# Editing a minibinder for a Pseudomonas GGDEF domain-containing protein

The target is a GGDEF domain-containing protein from Pseudomonas.

Target sequence: MPRLSAVGISGLQAGEDVKLDLDHFKQVNDHYGHLAGDACLRHASQRIQQRLRSSDLLARFGGEEFVALLEGTDLTGALDLAEQLREDIARHPCHYQQHSISLSLSIGLHAGIPSTPNCIEHWLELADRALYRAKAEGRNRVIGYQDNACDDA

Starting binder: SEKEKEMLEQFAKNFNEKLERIKKILKEKGIEGLSKEERKKIYRKAKLSHAFGALVYQKNAELLEKNPELAKVLKEGIEEYKKIYEELKKYL

Predicted complex (target, then binder):
């Protein structure tokens, strides 16, 4: 049975030895300046967008947080894509002026079958919980959940 | 910031391109020319895209207040997705 999923892609981590989440992105800004942080966000956004399909949507939800909507993708497919995104960010530093800034990405995702349009906010909450676990378990990793479809209101 | 606006502009572009692909299918086949399963798929795509776009709009309300042209483009796309899924609902 085909499945629709929502993927919360959140967090941008600096370095294999320096990880960027809320605190680590602040470290990029503190060390290299706010314009360097902006360059890193643009770099990450561009690389993520390049791997998404035309039916997928990517948006920034604040500071270093990105959110994506994936359609027609089950949990296995979403995990594979998220791992490709994570690896791609980890392998390609952001170049800004004379600096080569290593980044990494923590990803939380939730896959479900939508029953109502109001489910997307609930799915994002579940993806946020997965993202929290990814950060708590060491960052630079993907955590995914699969759950039942949301109830209708 | 100018970078936040740029990222939101890219979202709006991708969001509305997805909308235009859906509209092309509906124009070429008409709703009654779609199978029941095709109608359900497009209904769900439009409904999810509407909800996601509305959430993005809400999260960026302050930036959109300062950028009325971008706000209009996003709002028009959000409303078109809604019209599509409301119309398809009649044929499910």
């Amino acid at each position: 049975m085909p499945r629709l999923s929502a993927v919360g892609i959140s967090g941008l981590q600096a370095g294999e030895d320096v990880k960027l989440d809320l605190d680590h992105f602040k470290q990029v800004n503190d060390h290299y300046g706010h314009l360097a942080g902006d360059a890193c966000l643009r770099h990450a956004s561009q690389r993520i967008q390049q791997r998404l399909r035309s039916s997928d949507l990517l948006a920034r939800f604040g500071g270093e947080e990105f959110v994506a909507l994936l359609e027609g993708t089950d949990l296995t497919g979403a995990l594979d894509l998220a791992e490709q995104l994570r690896e791609d960010i980890a392998r390609h530093p952001c170049h800004y002026q004379q600096h080569s800034i290593s980044l990494s990405l923590s990803i939380g995702l939730h896959a479900g079958i939508p029953s109502t349009p109001n489910c997307i906010e609930h799915w994002l909450e579940l993806a946020d919980r997965a993202l929290y676990r990814a950060k708590a378990e060491g960052r630079n990793r993907v955590i995914g959940y699969q759950d039942n479809a949301c109830d209708d209101a | 910031s100018e970078k936040e606006k740029e990222m939101l502009e890219q979202f709006a572009k991708n969001f509305n391109e997805k909308l235009e692909r859906i509209k092309k299918i509906l124009k070429e086949k008409g709703i009654e020319g779609l199978s029941k399963e095709e109608r359900k798929k497009i209904y769900r795509k439009a409904k999810l895209s509407h909800a996601f776009g509305a959430l993005v709009y809400q999260k960026n309300a302050e930036l959109l207040e300062k950028n009325p042209e971008l706000a209009k483009v996003l709002k028009e796309g959000i409303e078109e997705y809604k019209k599509i899924y409301e119309e398809l609902k009649k044929y499910l």

All structures and outcomes here are computed predictions, untested by experiment.

## 1. Positions 4 and 51

The first mutant changes the binder's E to R at position 4 and A to V at position 51. E4 forms a salt bridge with target R60, and A51 rests against target P117 and I120. What is their effect on binding?

Prediction: Strongly negative. No reliable binding pose emerges. R4 may repel R60, or valine may crowd a tight spot, but the paired edits hide which matters.

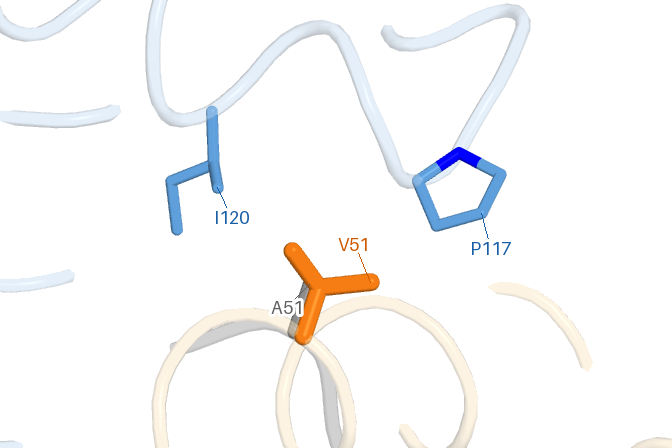
A to V at position 51, overlaid on the earlier pose near target P117 and I120, with the old side chain gray, the new one orange and target residues blue. Throughout, dashed lines are the polar contacts of just the one model drawn; the description keeps to bonds found in a majority of the models.

## 2. Position 3

The edit is K to R at position 3, where K3 touches target D38 and the similarly charged R42. Would it strengthen the binder's grip?

Prediction: Yes, it strengthens binding. R3 keeps the same partners and charge, while binder F52 loses contact with target I120, so the contacts do not explain the gain. This mutant becomes the baseline.

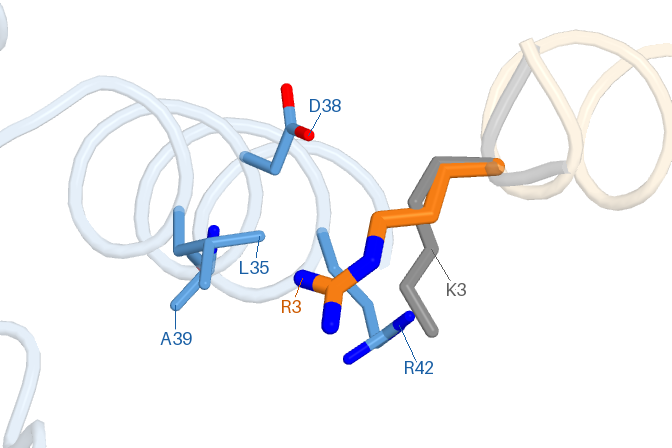
K to R at position 3, with target D38 and R42.

## 3. Positions 3 and 48

Next come R to Q at position 3 and L to A at position 48. R3 lies against target D38 and R42, and L48 against target P114. Can these edits be regarded as beneficial?

Prediction: Yes, they are beneficial. Q3 touches target D38 and L41 and hydrogen-bonds to R60, while A48 only grazes L69 and I120. The binder shifts, bringing its M7 against target S45 and F66. Less positive charge near R42 or less bulk at 48 may allow a better fit. Both edits carry forward.

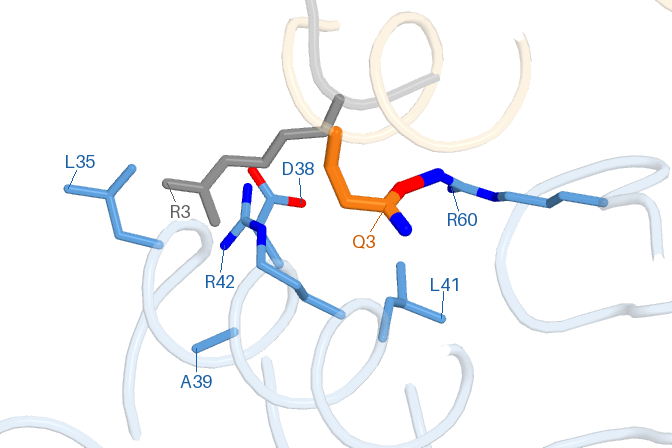
R to Q at position 3, with target D38, L41, R42 and R60.

## 4. Position 21

The edit is R to F at position 21. R21 touches target S54 and hydrogen-bonds to its backbone. How does this mutant stack up against the baseline?

Prediction: Roughly level. F21 makes no lasting target contact, suggesting that the bond to this loop contributes little. The baseline stays.

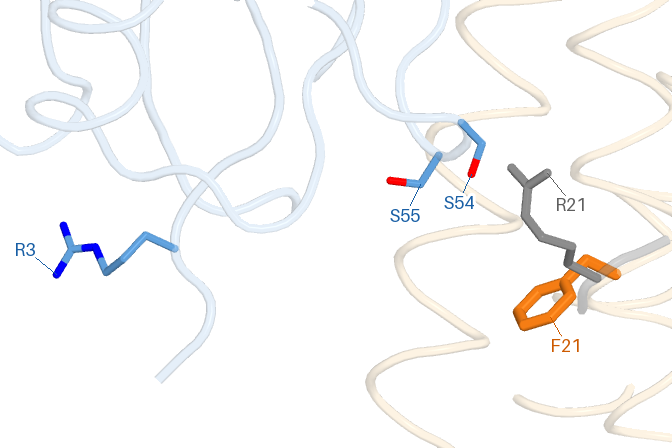
R to F at position 21, near target S54 and S55.

## 5. Position 59

Here the edit is K to R at position 59, where K59 leans on target F61. Is this an improvement on the baseline?

Prediction: No, roughly equal. R59 also leans on F61, and binder Q3 gains contact with target R42. Either long side chain seems able to cover the ring, and K59 is retained.

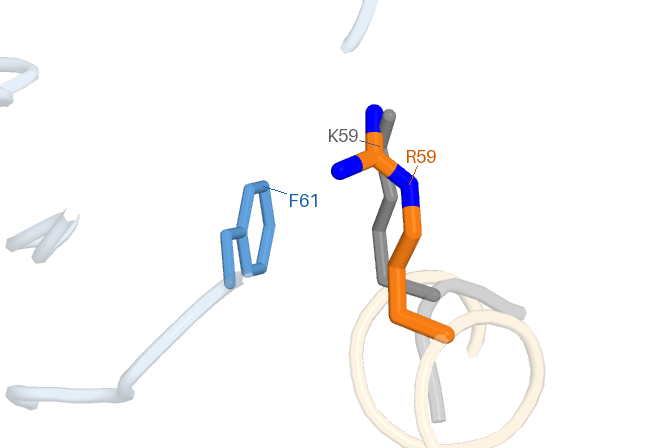
K to R at position 59, beside target F61.

## 6. Position 52

This mutant changes F to Y at position 52. F52, in the binder's second helix, sits against target strand residues L57, A59, V67, A68 and L69. What is the effect on binding?

Prediction: Strongly negative, with no dependable pose. Tyrosine adds only a hydroxyl, but this nonpolar patch probably offers it neither room nor a hydrogen-bond partner.

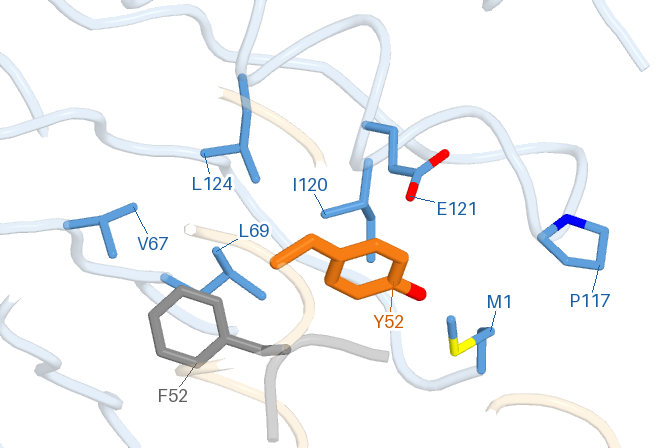
F to Y at position 52, with target V67, L69, I120 and L124 among its neighbours.

## 7. Position 52

Now the edit is F to I at position 52, replacing the ring that covers the target's strands. Would it strengthen the grip?

Prediction: No, it greatly weakens it. I52 reaches only target L69. Being hydrophobic is apparently not enough, as a shorter, branched side chain leaves most of the patch uncovered.

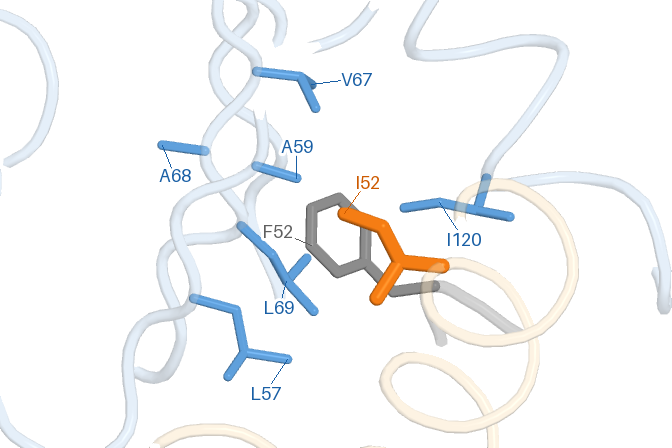
F to I at position 52, with target L57, A59, V67, A68, L69 and I120.

## 8. Positions 18 and 55

The edits are K to E at position 18 and L to I at position 55. K18 touches target S55 and L57, hydrogen-bonds to the S55 backbone and forms a salt bridge with E71. L55 touches target F61, E121 and L124. Are these edits beneficial?

Prediction: No, they are detrimental. I55 keeps its partners and adds I120, but E18 loses both bonds and puts a negative charge near E71. Binder K45 takes up a bond to the target's S55 backbone, while binder R21 leaves S54. Charge reversal is the likelier cause, though it is not tested alone.

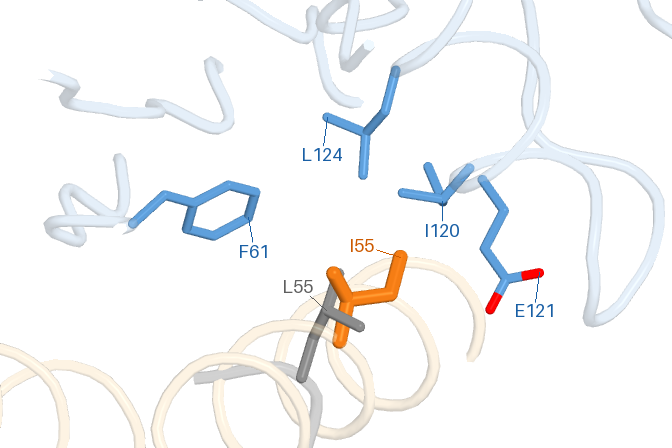
L to I at position 55, with target F61, I120, E121 and L124.

## 9. Positions 4 and 21

This mutant changes E to Q at position 4 and R to D at position 21. E4 pairs with target R60, and R21 bonds to the backbone of target S54. How does it stack up?

Prediction: Roughly level, so the baseline stays. Q4 only brushes R60, and D21 has no stable partner. Both original interactions look dispensable, although new contacts from binder Q3, F52 and V56 may compensate.

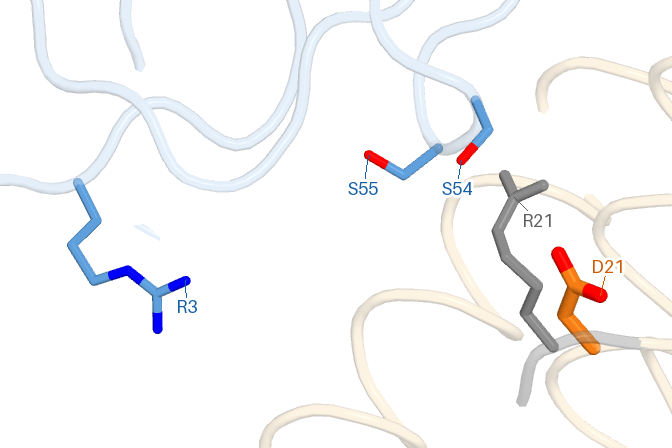
R to D at position 21, near target S54 and S55.

## 10. Positions 10 and 52

The edits are Q to H at position 10 and F to W at position 52. Q10 hardly meets target Q49, while F52 covers the nonpolar patch. Is this an improvement?

Prediction: No, a large step backward, without a credible pose. Tryptophan is plausibly too bulky for the site, though H10 cannot be ruled out.

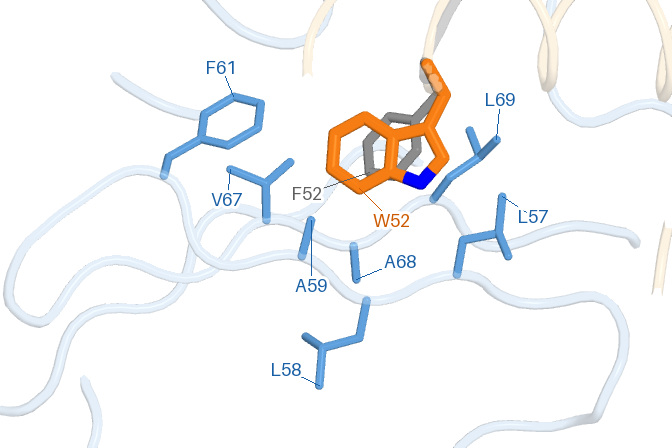
F to W at position 52, overlaid on the earlier pose near target L57, A59, V67 and L69.

## 11. Position 52

Here the edit is F to H at position 52, placing a different ring at the patch around target L57 and V67. What is the effect on binding?

Prediction: Strongly negative. The binder adopts another pose, with H52 touching target I120 and hydrogen-bonding to E121. A smaller, polar ring seems a poor match for the original patch.

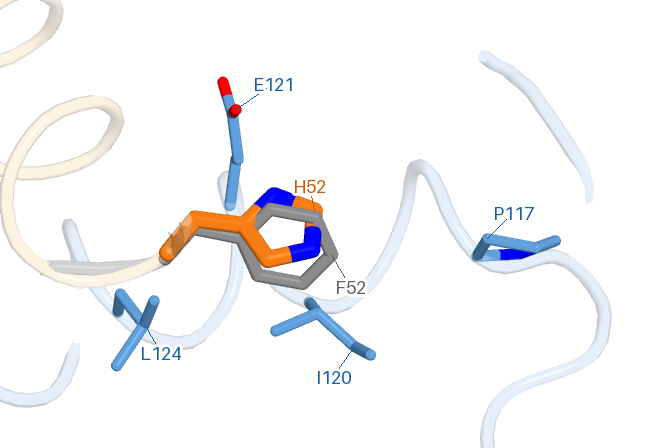
F to H at position 52, with the old binder overlaid on the new pose near target I120 and E121.

## 12. Positions 6 and 11

The edits are E to G at position 6 and F to L at position 11. E6 forms a salt bridge with target R42, and F11 covers target L57 and A59. Would they strengthen the grip?

Prediction: No, they weaken it. G6 has no lasting contact, and L11 reaches only L57. Binder N14 loses its hydrogen bond to target Q49, and binder K18 packs less well, despite some new contacts elsewhere. The lost bridge, the smaller side chain and glycine's tendency to loosen helices could each contribute.

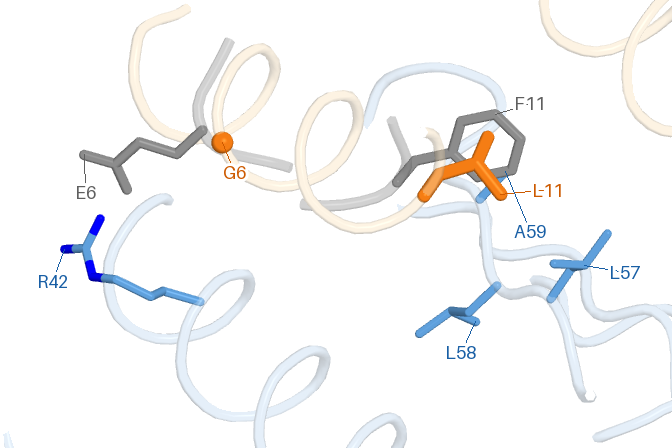
F to L at position 11 and E to G at position 6, with target R42, L57 and A59.

## 13. Positions 7 and 45

This mutant changes M to Y at position 7 and K to R at position 45. M7 touches target S45, R60 and F66, and K45 touches target E71. Are these edits beneficial?

Prediction: No, they are inconsequential. Y7 keeps those contacts and hydrogen-bonds to the target's R42 backbone, while R45 forms a salt bridge with E71. Binder Q3, however, loses L41 and trades its bond to R60 for one to the D38 backbone. Gains and losses may cancel, and the baseline stays.

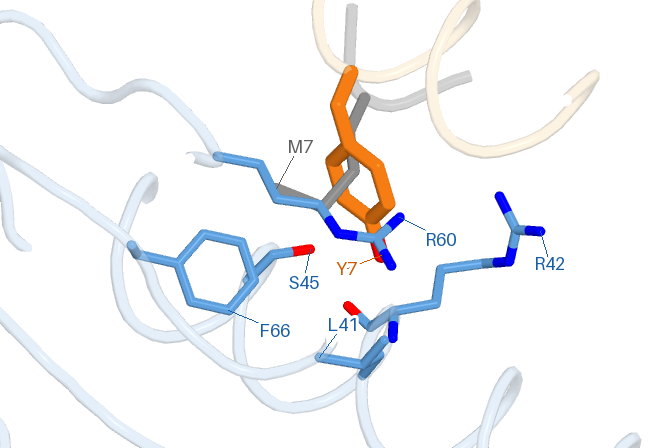
M to Y at position 7, with target R42, S45, R60 and F66.

## 14. Positions 52 and 59

The edits are F to Q at position 52 and K to L at position 59. F52 lies on the target's strands, and K59 on target F61. How does this mutant stack up?

Prediction: Far behind, with no trustworthy pose. Polar glutamine on the nonpolar patch is the likely cause, given the other results at 52, but L59 is not tested separately.

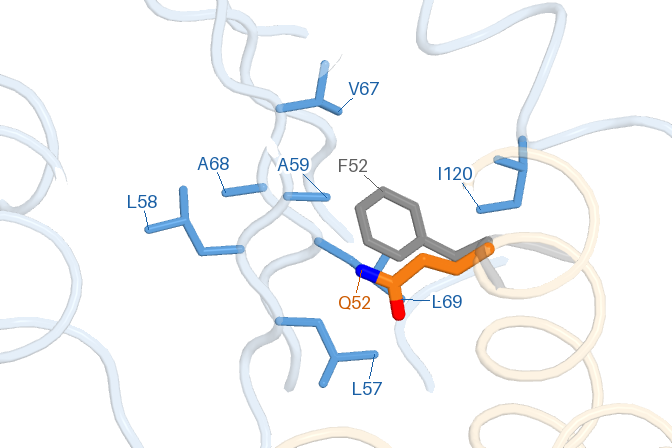
F to Q at position 52, overlaid on the earlier pose near target L57, A59, V67 and L69.

## 15. Positions 3 and 7

The edits are Q to V at position 3 and M to I at position 7. Q3 touches target D38 and L41 and hydrogen-bonds to R60, while M7 touches target S45, R60 and F66. Is this an improvement?

Prediction: Yes, an improvement. V3 rests on D38 and R42, and I7 adds L41 to methionine's contacts. Binder N60 gains a hydrogen bond to the backbone of target R60. The compact, branched side chains may seat the first helix more snugly, though neither can claim the gain alone. Both are kept.

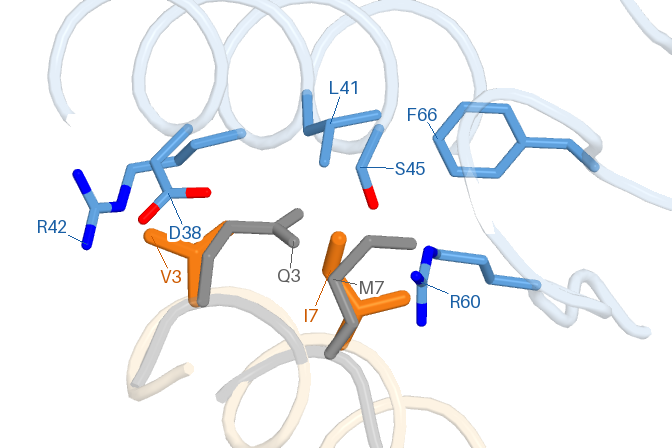
M to I at position 7 and Q to V at position 3, with target D38, L41, R42, S45, R60 and F66.

## What the predictions favor

The best design carries V3, I7 and A48, and is predicted to bind far better than the start.

Final binder: SEVEKEILEQFAKNFNEKLERIKKILKEKGIEGLSKEERKKIYRKAKASHAFGALVYQKNAELLEKNPELAKVLKEGIEEYKKIYEELKKYL

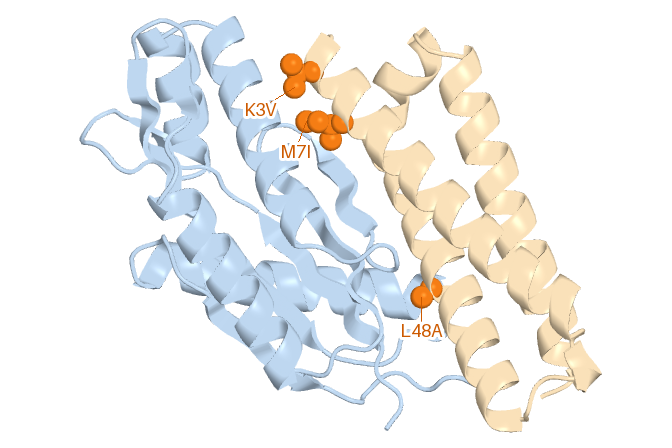
The whole final complex, with the target pale blue, the binder pale orange and the changed side chains as orange spheres.

Above all, the predictions favor phenylalanine at binder position 52, on the target's L57, A59 and V67 to L69 patch. Every replacement, whether smaller, larger or more polar, comes with a large predicted loss. Compact nonpolar residues suit positions 3 and 7, against target D38, L41, R42 and F66, alongside a small residue at 48.

Evidence from paired edits is less certain, but supports keeping binder F11 over target L57 and A59, E6 opposite R42, K18 opposite E71 and A51 beside P117 and I120. It also cautions against like charges facing target R60 or E71. Binder position 21 tolerates very different side chains, and position 59 accepts lysine or arginine against target F61.